Nanobody substitutions at a mixed polar and hydrophobic site on an ABM domain

The site poses a problem of mixed chemistry. Phenylalanine, valine and isoleucine side chains lie next to acids, lysines and polar groups, on a surface built from helix and strand. A binder has to cover the hydrophobic part without leaving its polar neighbours buried and unpaired. The target is a bacterial ABM domain-containing protein, possibly one domain of it, and the binder is a nanobody. All structures and binding effects here are computed, not measured.

Target sequence: MVVLVAHAHIKPESLPAYLELATAMLAPSQAEEPCITYEFFQHPTDPNHIVFVEEWTTRAGLQDHFEMPHFKEFVKATAALVESSNIRIYEVAGHEDL

Starting nanobody sequence: QVQLQESGGGLVQAGGSLRLSCTTSGLTSSIYDLSWFRQAPGEEREFVGAINLLSGKTDYADSVKGRFTISRDNAKNTFYLQMNSLKTEDTAVYYCAASTILGAPDEEDYDYWGQGTQVTVSS

Predicted structure:
Amino acid sequence: MVVLVAHAHIKPESLPAYLELATAMLAPSQAEEPCITYEFFQHPTDPNHIVFVEEWTTRAGLQDHFEMPHFKEFVKATAALVESSNIRIYEVAGHEDL
Amino acid sequence: QVQLQESGGGLVQAGGSLRLSCTTSGLTSSIYDLSWFRQAPGEEREFVGAINLLSGKTDYADSVKGRFTISRDNAKNTFYLQMNSLKTEDTAVYYCAASTILGAPDEEDYDYWGQGTQVTVSS
């Protein structure tokens, strides 16, 4: 299992367009067989700070996601809307629900 | 700041092999694509191949498929173009480039460029 955390800092004028595009990513990403969780959130005191939190069954499944047309279209459509972004992938040895 | 520097160009006989290097520094985490382009004298710059930095998948122009291979050494911040079975029509200045978007073979989609390295293939 892998966990992906992505931070994006959106240009203020671009936030409505970015949120629309990010929302459109949810259904097709959640429909991918290796997808466990695919969500994004807005920072409570910095509305231009968006965080994606994702869980995937395997690293290979996540790498397949990066090749999907909906992912590539999202990256292309949002490239001019984002001031900065970063992605961190965690390879998970185990997890438990409390 | 993002910097790209090519090396490894030179003169080689047709049928020979050559490996180009692109040393990268200052790559931001929003850079998702590294690619090679080439330009022959009097021609437009053309796409050679790219690597998706997120998936590790490579893609190539039809004219070089099966002959050219892109690879990376993350420890050295370097990516390579291995060129085999070279032809005289492969003679060009070769450029490495970086982009914040994926799957885009057009030079306008690349924000960062190296200075180029000359490859000359003699018959």

Numbering runs sequentially along each chain and follows no antibody scheme. In the starting model, the binder's CDR1 loop meets the target's strand: Ser29 hydrogen-bonds to the backbone of target Ser85 and rests against Asn86, while Tyr32 bonds to target Ser85 and contacts Val75 and Ile87. In CDR2, binder Leu54 sits against target Phe66, Phe71 and Ile87. Binder Asn52 and Ser55 hydrogen-bond to target Glu67, binder Lys57 forms a salt bridge with it, and the Ser55 backbone bonds to target Gln63. In CDR3, binder Ile101 lies against target Lys76, and binder Leu102 against target Phe71 and Lys72.

Every substitution is in the binder. Each candidate is made from the running best, initially the starting nanobody, and compared with it.

The first candidate, p.Ser29Arg/p.Asn52Asp/p.Ser55Gly, leaves the nanobody a weaker predicted binder and is set aside. It cannot be placed reliably on the target, so its new contacts are unknown. Asp52 would put a negative charge beside target Glu67, Gly55 lacks a hydroxyl for that same acid, and Arg29 is far longer than the serine at the strand. Any of these could contribute.

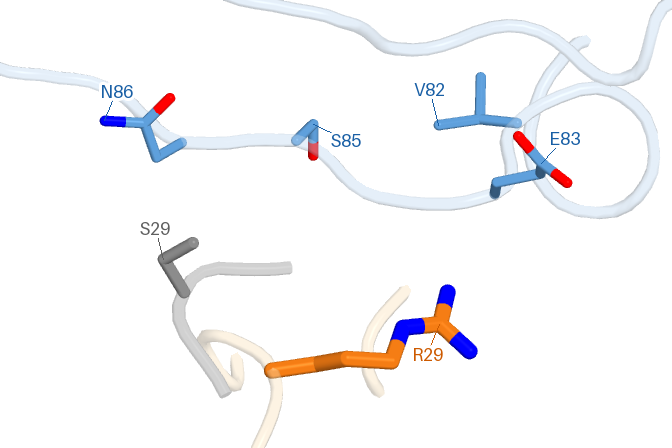
Close-up of p.Ser29Arg laid onto the earlier design's pose near target Glu83, Ser85 and Asn86, with the old side chain gray, the new one orange and target residues blue. Dashes in these pictures mark polar contacts in a single prediction; only those that persist from model to model count as bonds in the text.

Upon p.Thr100Asn, the complex is predicted to form more readily, and this becomes the running best. Both residues only graze target Val75 and Ala79, so direct contact does not explain the gain. New hydrogen bonds appear elsewhere, from binder Ser30 to target Ser85 and from binder Asn52 to the backbone of target Phe66. The CDR3 change may let the whole nanobody settle a little differently.

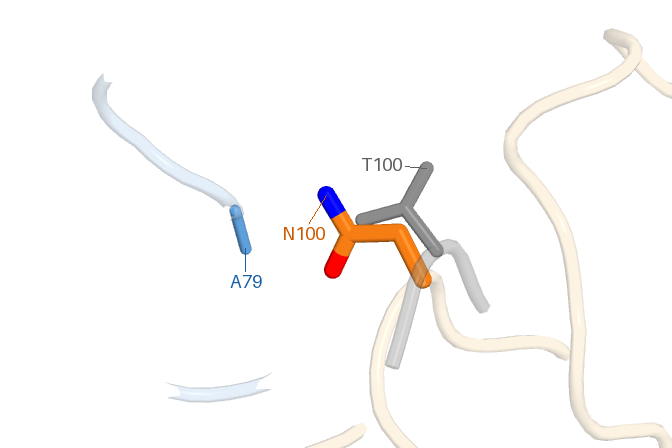
Close-up of p.Thr100Asn with target Ala79.

When p.Ser55Thr/p.Asp109Ile goes into the binder, predicted affinity falls sharply, and the candidate is dropped. No dependable binding mode emerges. Threonine keeps the hydroxyl but adds a branching methyl where serine fits against target Gln63 and Glu67. Binder Asp109 has no lasting target contact, though a hydrophobic replacement could disturb CDR3 itself. The two effects cannot be separated.

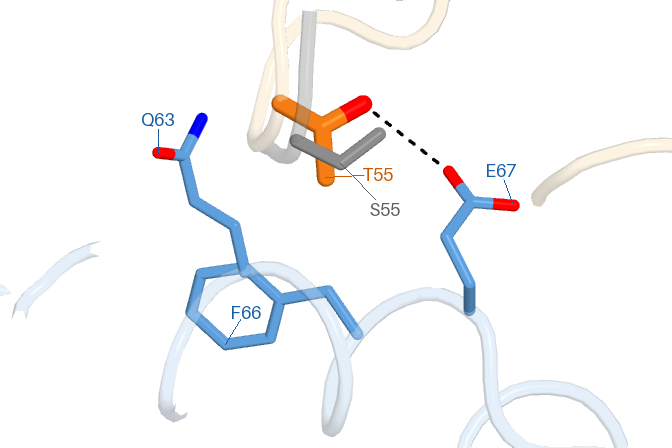
Close-up of p.Ser55Thr with target Gln63, Phe66 and Glu67.

Next is p.Thr58Pro/p.Ile101Leu/p.Leu102Val, and the predicted call is enhanced binding. All three carry forward. Position 58 stays clear of the target, Leu101 takes over the contact with target Lys76, and the shorter Val102 keeps target Lys72 but gives up Phe71. The carbon chains of these lysines are reasonable partners for aliphatic residues. Still, the contacts do not account for the gain, and no one substitution can claim it.

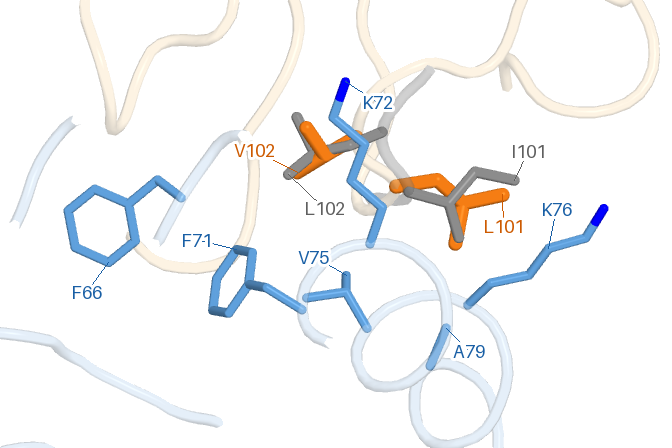
Close-up of p.Ile101Leu and p.Leu102Val with target Phe71, Lys72, Val75 and Lys76.

As a result of p.Asp33Thr/p.Gly56Gln, predicted affinity is gained, and the pair joins the running best. Neither residue at position 33 holds a contact with the target. Gln56 brushes target Arg59 and Gln63, where glycine had no stable contact, and binder Val102 now also rests on target Val75. Closer hydrophobic contact or the removal of a charge might help, but the credit belongs to the pair.

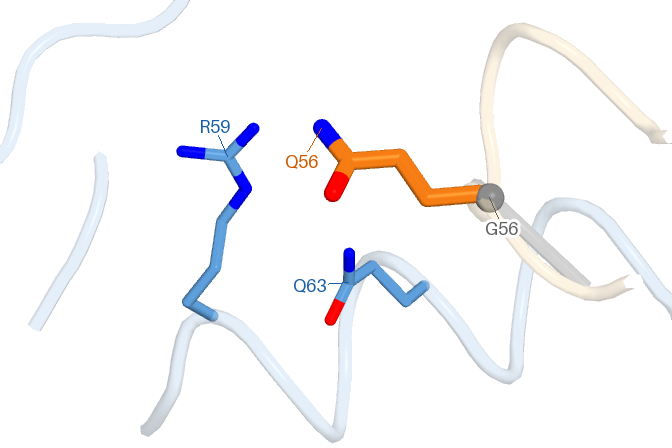
Close-up of p.Gly56Gln with target Arg59 and Gln63.

In this binder, p.Leu54Ile/p.Asn100Val greatly reduces predicted binding and is not kept. The model finds no trustworthy placement. Isoleucine matches leucine in size but branches nearer the backbone, which may spoil the fit against target Phe66, Phe71 and Ile87. Valine also removes the asparagine that helped earlier, so the loss need not come from position 54.

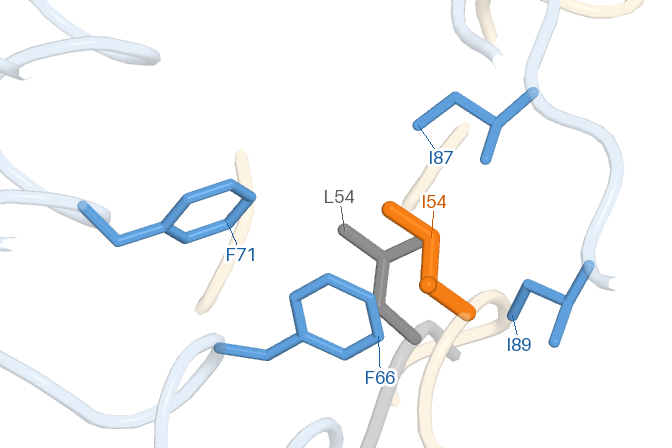
Close-up of p.Leu54Ile with target Phe66, Phe71 and Ile87.

The substitution p.Ser55Met leaves the nanobody a much weaker predicted binder, and serine stays. The position of the variant on the target is uncertain. Ser55 nestles against target Gln63 and Glu67, bonding to the former through its backbone and also to the acid. Methionine is longer and has no hydroxyl. Since it is the only change, this spot appears to need a small polar side chain.

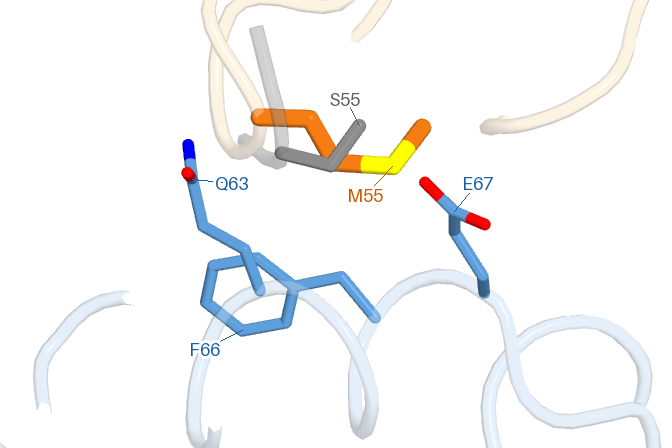
Close-up of p.Ser55Met with target Gln63, Phe66 and Glu67.

Upon p.Ser30Thr/p.Leu101Glu, the modelled complex forms less readily, and the running best stands. Thr30 only skims target Ser85, losing the hydrogen bond, and binder Ser29 slips off target Asn86. Glu101 still lies along target Lys76 but forms no salt bridge. An acid beside a lysine looks attractive, yet it may pay for shedding water without getting an ion pair back. Either substitution could be responsible.

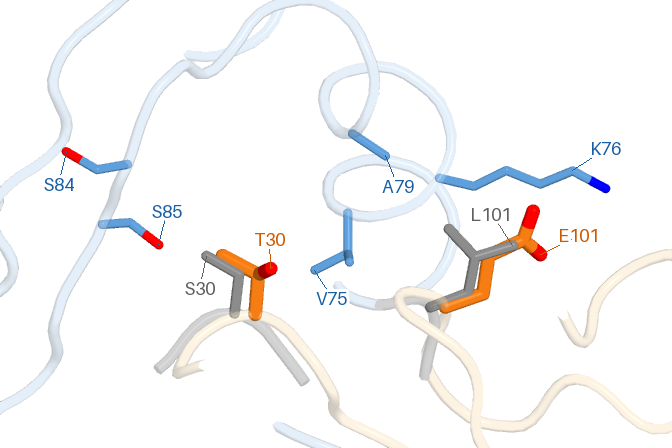
Close-up of p.Ser30Thr and p.Leu101Glu with target Lys76, Ala79 and Ser85.

When p.Leu54Trp is introduced, predicted affinity falls steeply, so leucine is retained. No convincing complex is obtained. Target Phe66 and Phe71 might seem to invite an aromatic partner, but the rigid indole is probably too large for the space they share with Ile87. This lone change suggests that fit matters more here than added hydrophobic surface.

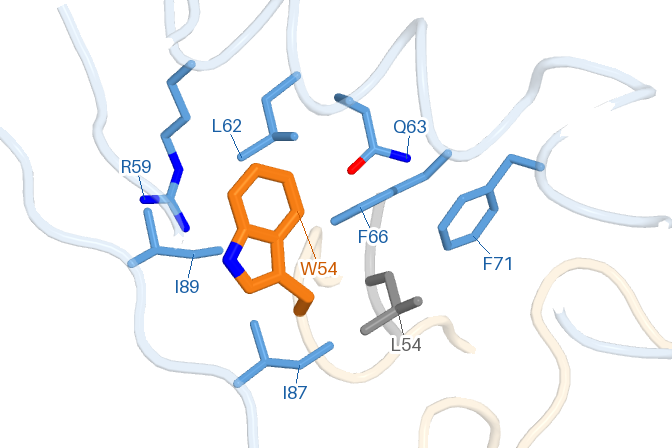
Close-up of p.Leu54Trp with target Phe66, Phe71 and Ile87.

For p.Ser30Asn, the predicted call is essentially no effect on binding, and the running best is unchanged. The hydrogen bond to target Ser85 gives way to a glancing contact. That bond therefore seems dispensable, which makes its loss an unlikely sole cause of the decline with p.Ser30Thr/p.Leu101Glu.

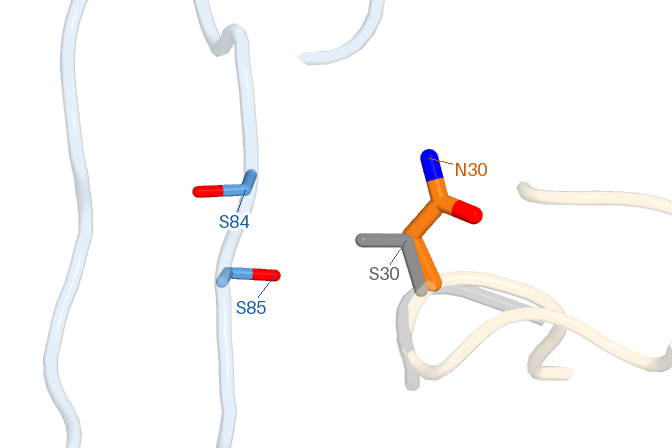
Close-up of p.Ser30Asn with target Ser84 and Ser85.

As a result of p.Asn100Thr/p.Leu101Glu/p.Val102Phe, much predicted affinity is lost, and the candidate is discarded. Phe102 adds target Phe71 to the Lys72 and Val75 contacts that valine makes. However, Thr100 has no persistent contact and Glu101 hardly reaches target Lys76. Farther away, binder Ser29 leaves target Asn86, and the hydrogen bonds from binder Tyr32 to target Ser85 and from binder Asn52 to the target Phe66 backbone disappear. Together, the CDR3 changes seem to unseat the other loops.

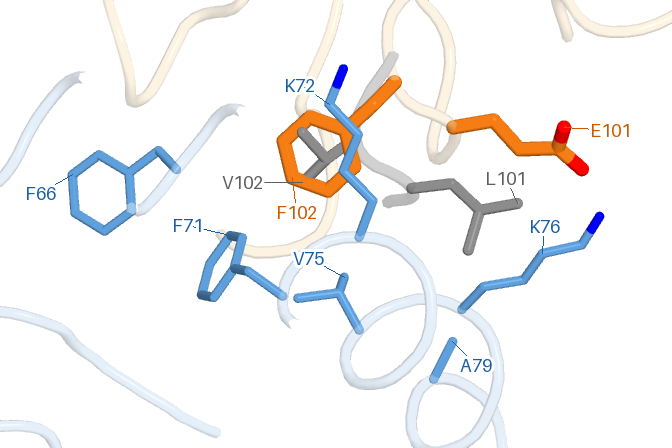
Close-up of p.Leu101Glu and p.Val102Phe with target Phe71, Lys72, Val75 and Lys76.

In this binder, p.Ser29Thr/p.Leu54Trp/p.Ser55Leu strongly reduces predicted binding and goes no further. Its orientation on the target is unresolved. Trp54 is already costly alone, and Leu55, like methionine, puts hydrophobic bulk where a hydroxyl bonds to target Glu67. The effect of Thr29 at the strand cannot be read against that background.

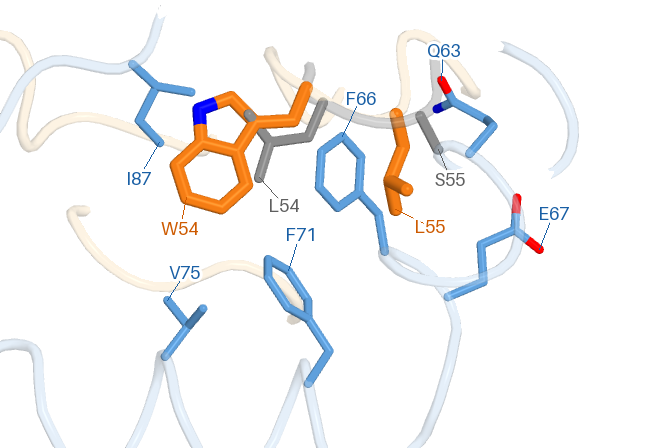
Close-up of p.Leu54Trp and p.Ser55Leu with target Gln63, Phe66, Glu67, Phe71 and Ile87.

The combination p.Ser30Tyr/p.Leu54Tyr/p.Val102Asp leaves the nanobody a far weaker predicted binder and is rejected. There is no reliable complex to inspect. Tyr54 brings another large ring to the target's phenylalanines, and Tyr30 adds bulk beside target Ser85. Asp102 could in principle pair with target Lys72, but it would also put a charge against Val75. The blame cannot be divided.

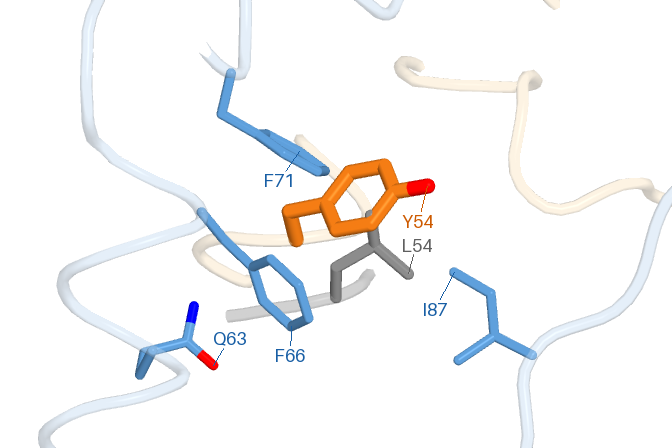
Close-up of p.Leu54Tyr with target Gln63, Phe66, Phe71 and Ile87.

Upon p.Tyr32Phe, the complex is predicted to form about as readily, and tyrosine stays. The ring remains against target Val75, while the hydrogen bond to target Ser85 goes with the hydroxyl. That bond evidently adds little, perhaps because water serves the serine equally well. The ring's own worth is not tested.

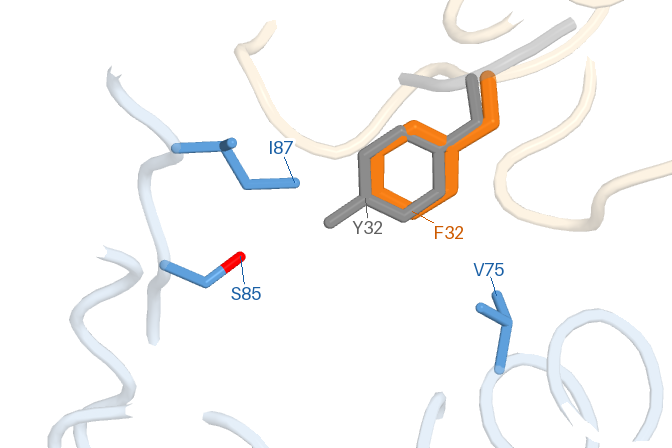
Close-up of p.Tyr32Phe with target Val75, Ser85 and Ile87.

When p.Ser29Asn/p.Ser30Thr/p.Ser55Thr is put in, predicted affinity drops a long way, and none is adopted. Asn29 keeps the bond to the target Ser85 backbone but loses Asn86, and Thr30 makes only faint contact with Ser85. Thr55 holds on to target Gln63 and now leans on Phe66, but it loses Glu67. Binder Lys57 also loses target Glu67, along with the salt bridge it makes to target Asp64 in the running best, and binder Asn52 releases the Phe66 backbone. The extra methyl at 55 may displace this polar network, though the CDR1 changes could share the responsibility.

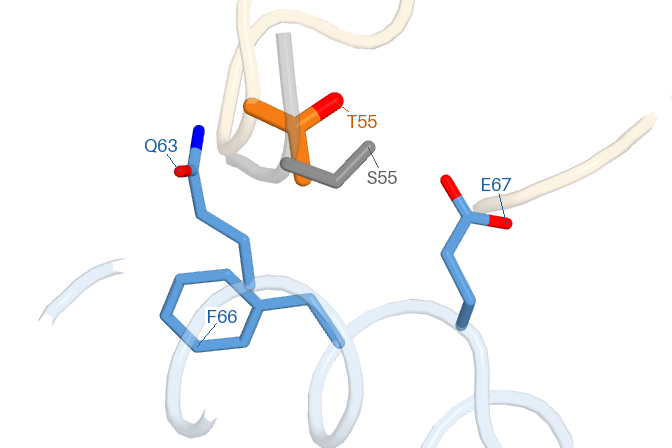
Close-up of p.Ser55Thr with target Gln63, Phe66 and Glu67.

With p.Ser29Ile/p.Leu54Tyr/p.Ser55Thr, the predicted call is greatly reduced binding, and the running best remains. The model does not settle on a binding mode. Ile29 has no polar side chain to offer the target's strand, while Tyr54 and Thr55 enlarge neighbouring residues that face target Phe66 and Glu67. Crowding is plausible but unconfirmed.

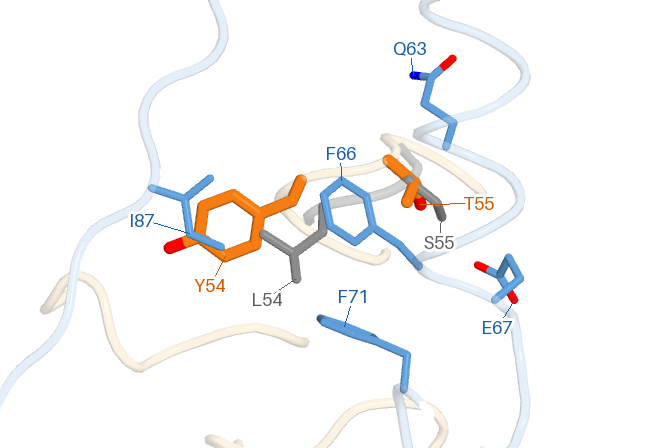
Close-up of p.Leu54Tyr and p.Ser55Thr laid onto the earlier design's pose, with target Gln63, Phe66, Glu67, Phe71 and Ile87.

As a result of p.Ser29Phe/p.Ser55Thr, a great deal of predicted affinity is lost, and the pair is left behind. Again the placement is doubtful. Phe29 sets a large nonpolar ring where serine meets target Ser85 and Asn86. Thr55 recurs in candidates that fare badly with different partners, which casts suspicion on it, although it is never tested alone.

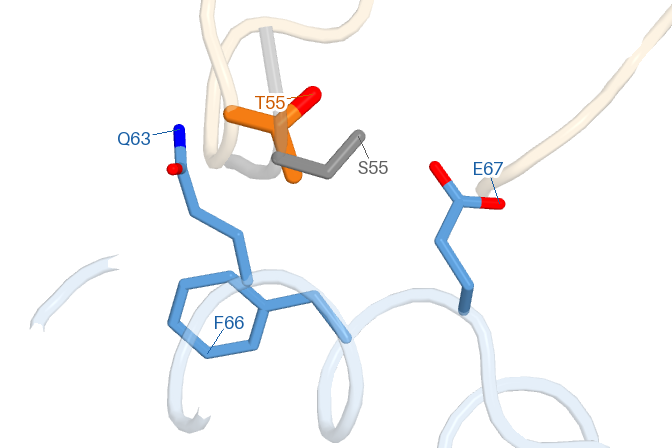
Close-up of p.Ser55Thr with target Gln63, Phe66 and Glu67.

In this binder, p.Ser55Asp/p.Val102Ile/p.Gly103Ser reduces predicted binding severely and is not carried forward. Its contacts cannot be assigned with confidence. Asp55 is small and polar, but its charge would probably repel target Glu67. Ile102 adds bulk near target Lys72 and Val75, and Ser103 replaces a flexible glycine that just brushes Lys72, so CDR3 may suffer too.

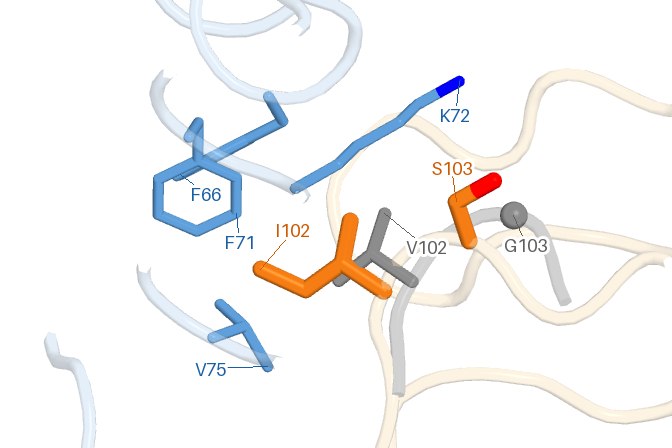
Close-up of p.Val102Ile and p.Gly103Ser laid onto the earlier design's pose, with target Phe71, Lys72 and Val75.

The best design overall carries p.Asp33Thr/p.Gly56Gln/p.Thr58Pro/p.Thr100Asn/p.Ile101Leu/p.Leu102Val. It is predicted to bind far better than the starting nanobody, and its interface is modelled with confidence.

Final nanobody sequence: QVQLQESGGGLVQAGGSLRLSCTTSGLTSSIYTLSWFRQAPGEEREFVGAINLLSQKPDYADSVKGRFTISRDNAKNTFYLQMNSLKTEDTAVYYCAASNLVGAPDEEDYDYWGQGTQVTVSS

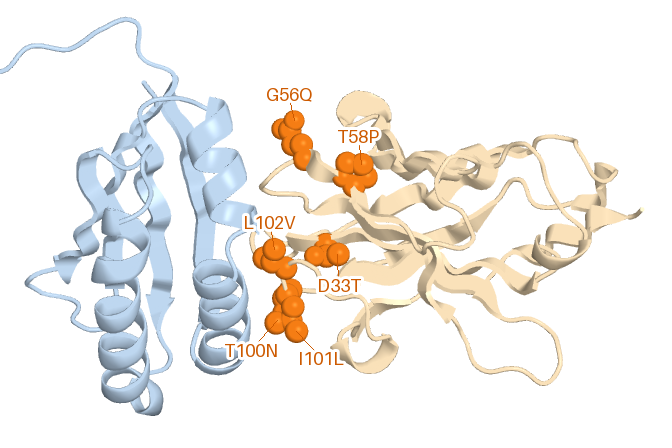
The whole final complex, with the target pale blue, the binder pale orange and the side chains that differ from the start shown as orange spheres.

For this target, the predictions favor a compact CDR2 core left as it began. Binder position 54 suits leucine against target Phe66, Phe71 and Ile87, and position 55 suits serine against target Gln63 and Glu67. These have the firmest support, since a single substitution at either is very costly and every combination that alters them also loses. Around them, binder Asn52 hydrogen-bonds to target Glu67 and the Phe66 backbone, and binder Lys57 pairs with target Asp64.

In CDR3, the predictions favor asparagine at 100, apparently through an indirect effect, and moderate aliphatic residues at 101 and 102 against target Lys76, Lys72 and Val75. In CDR1 they favor keeping serine at 29 beside the strand, although it is only ever changed in company. Position 32 accepts tyrosine or phenylalanine over target Val75, and position 30 accepts serine or asparagine. Thr33, Gln56 and Pro58 are worth keeping as parts of the sets they arrived in.

The predictions argue against large rings at binder position 54 and added bulk at 55. Less directly, they argue against acids facing target Glu67, and against placing acids at 101 or 102 simply because target lysines are nearby.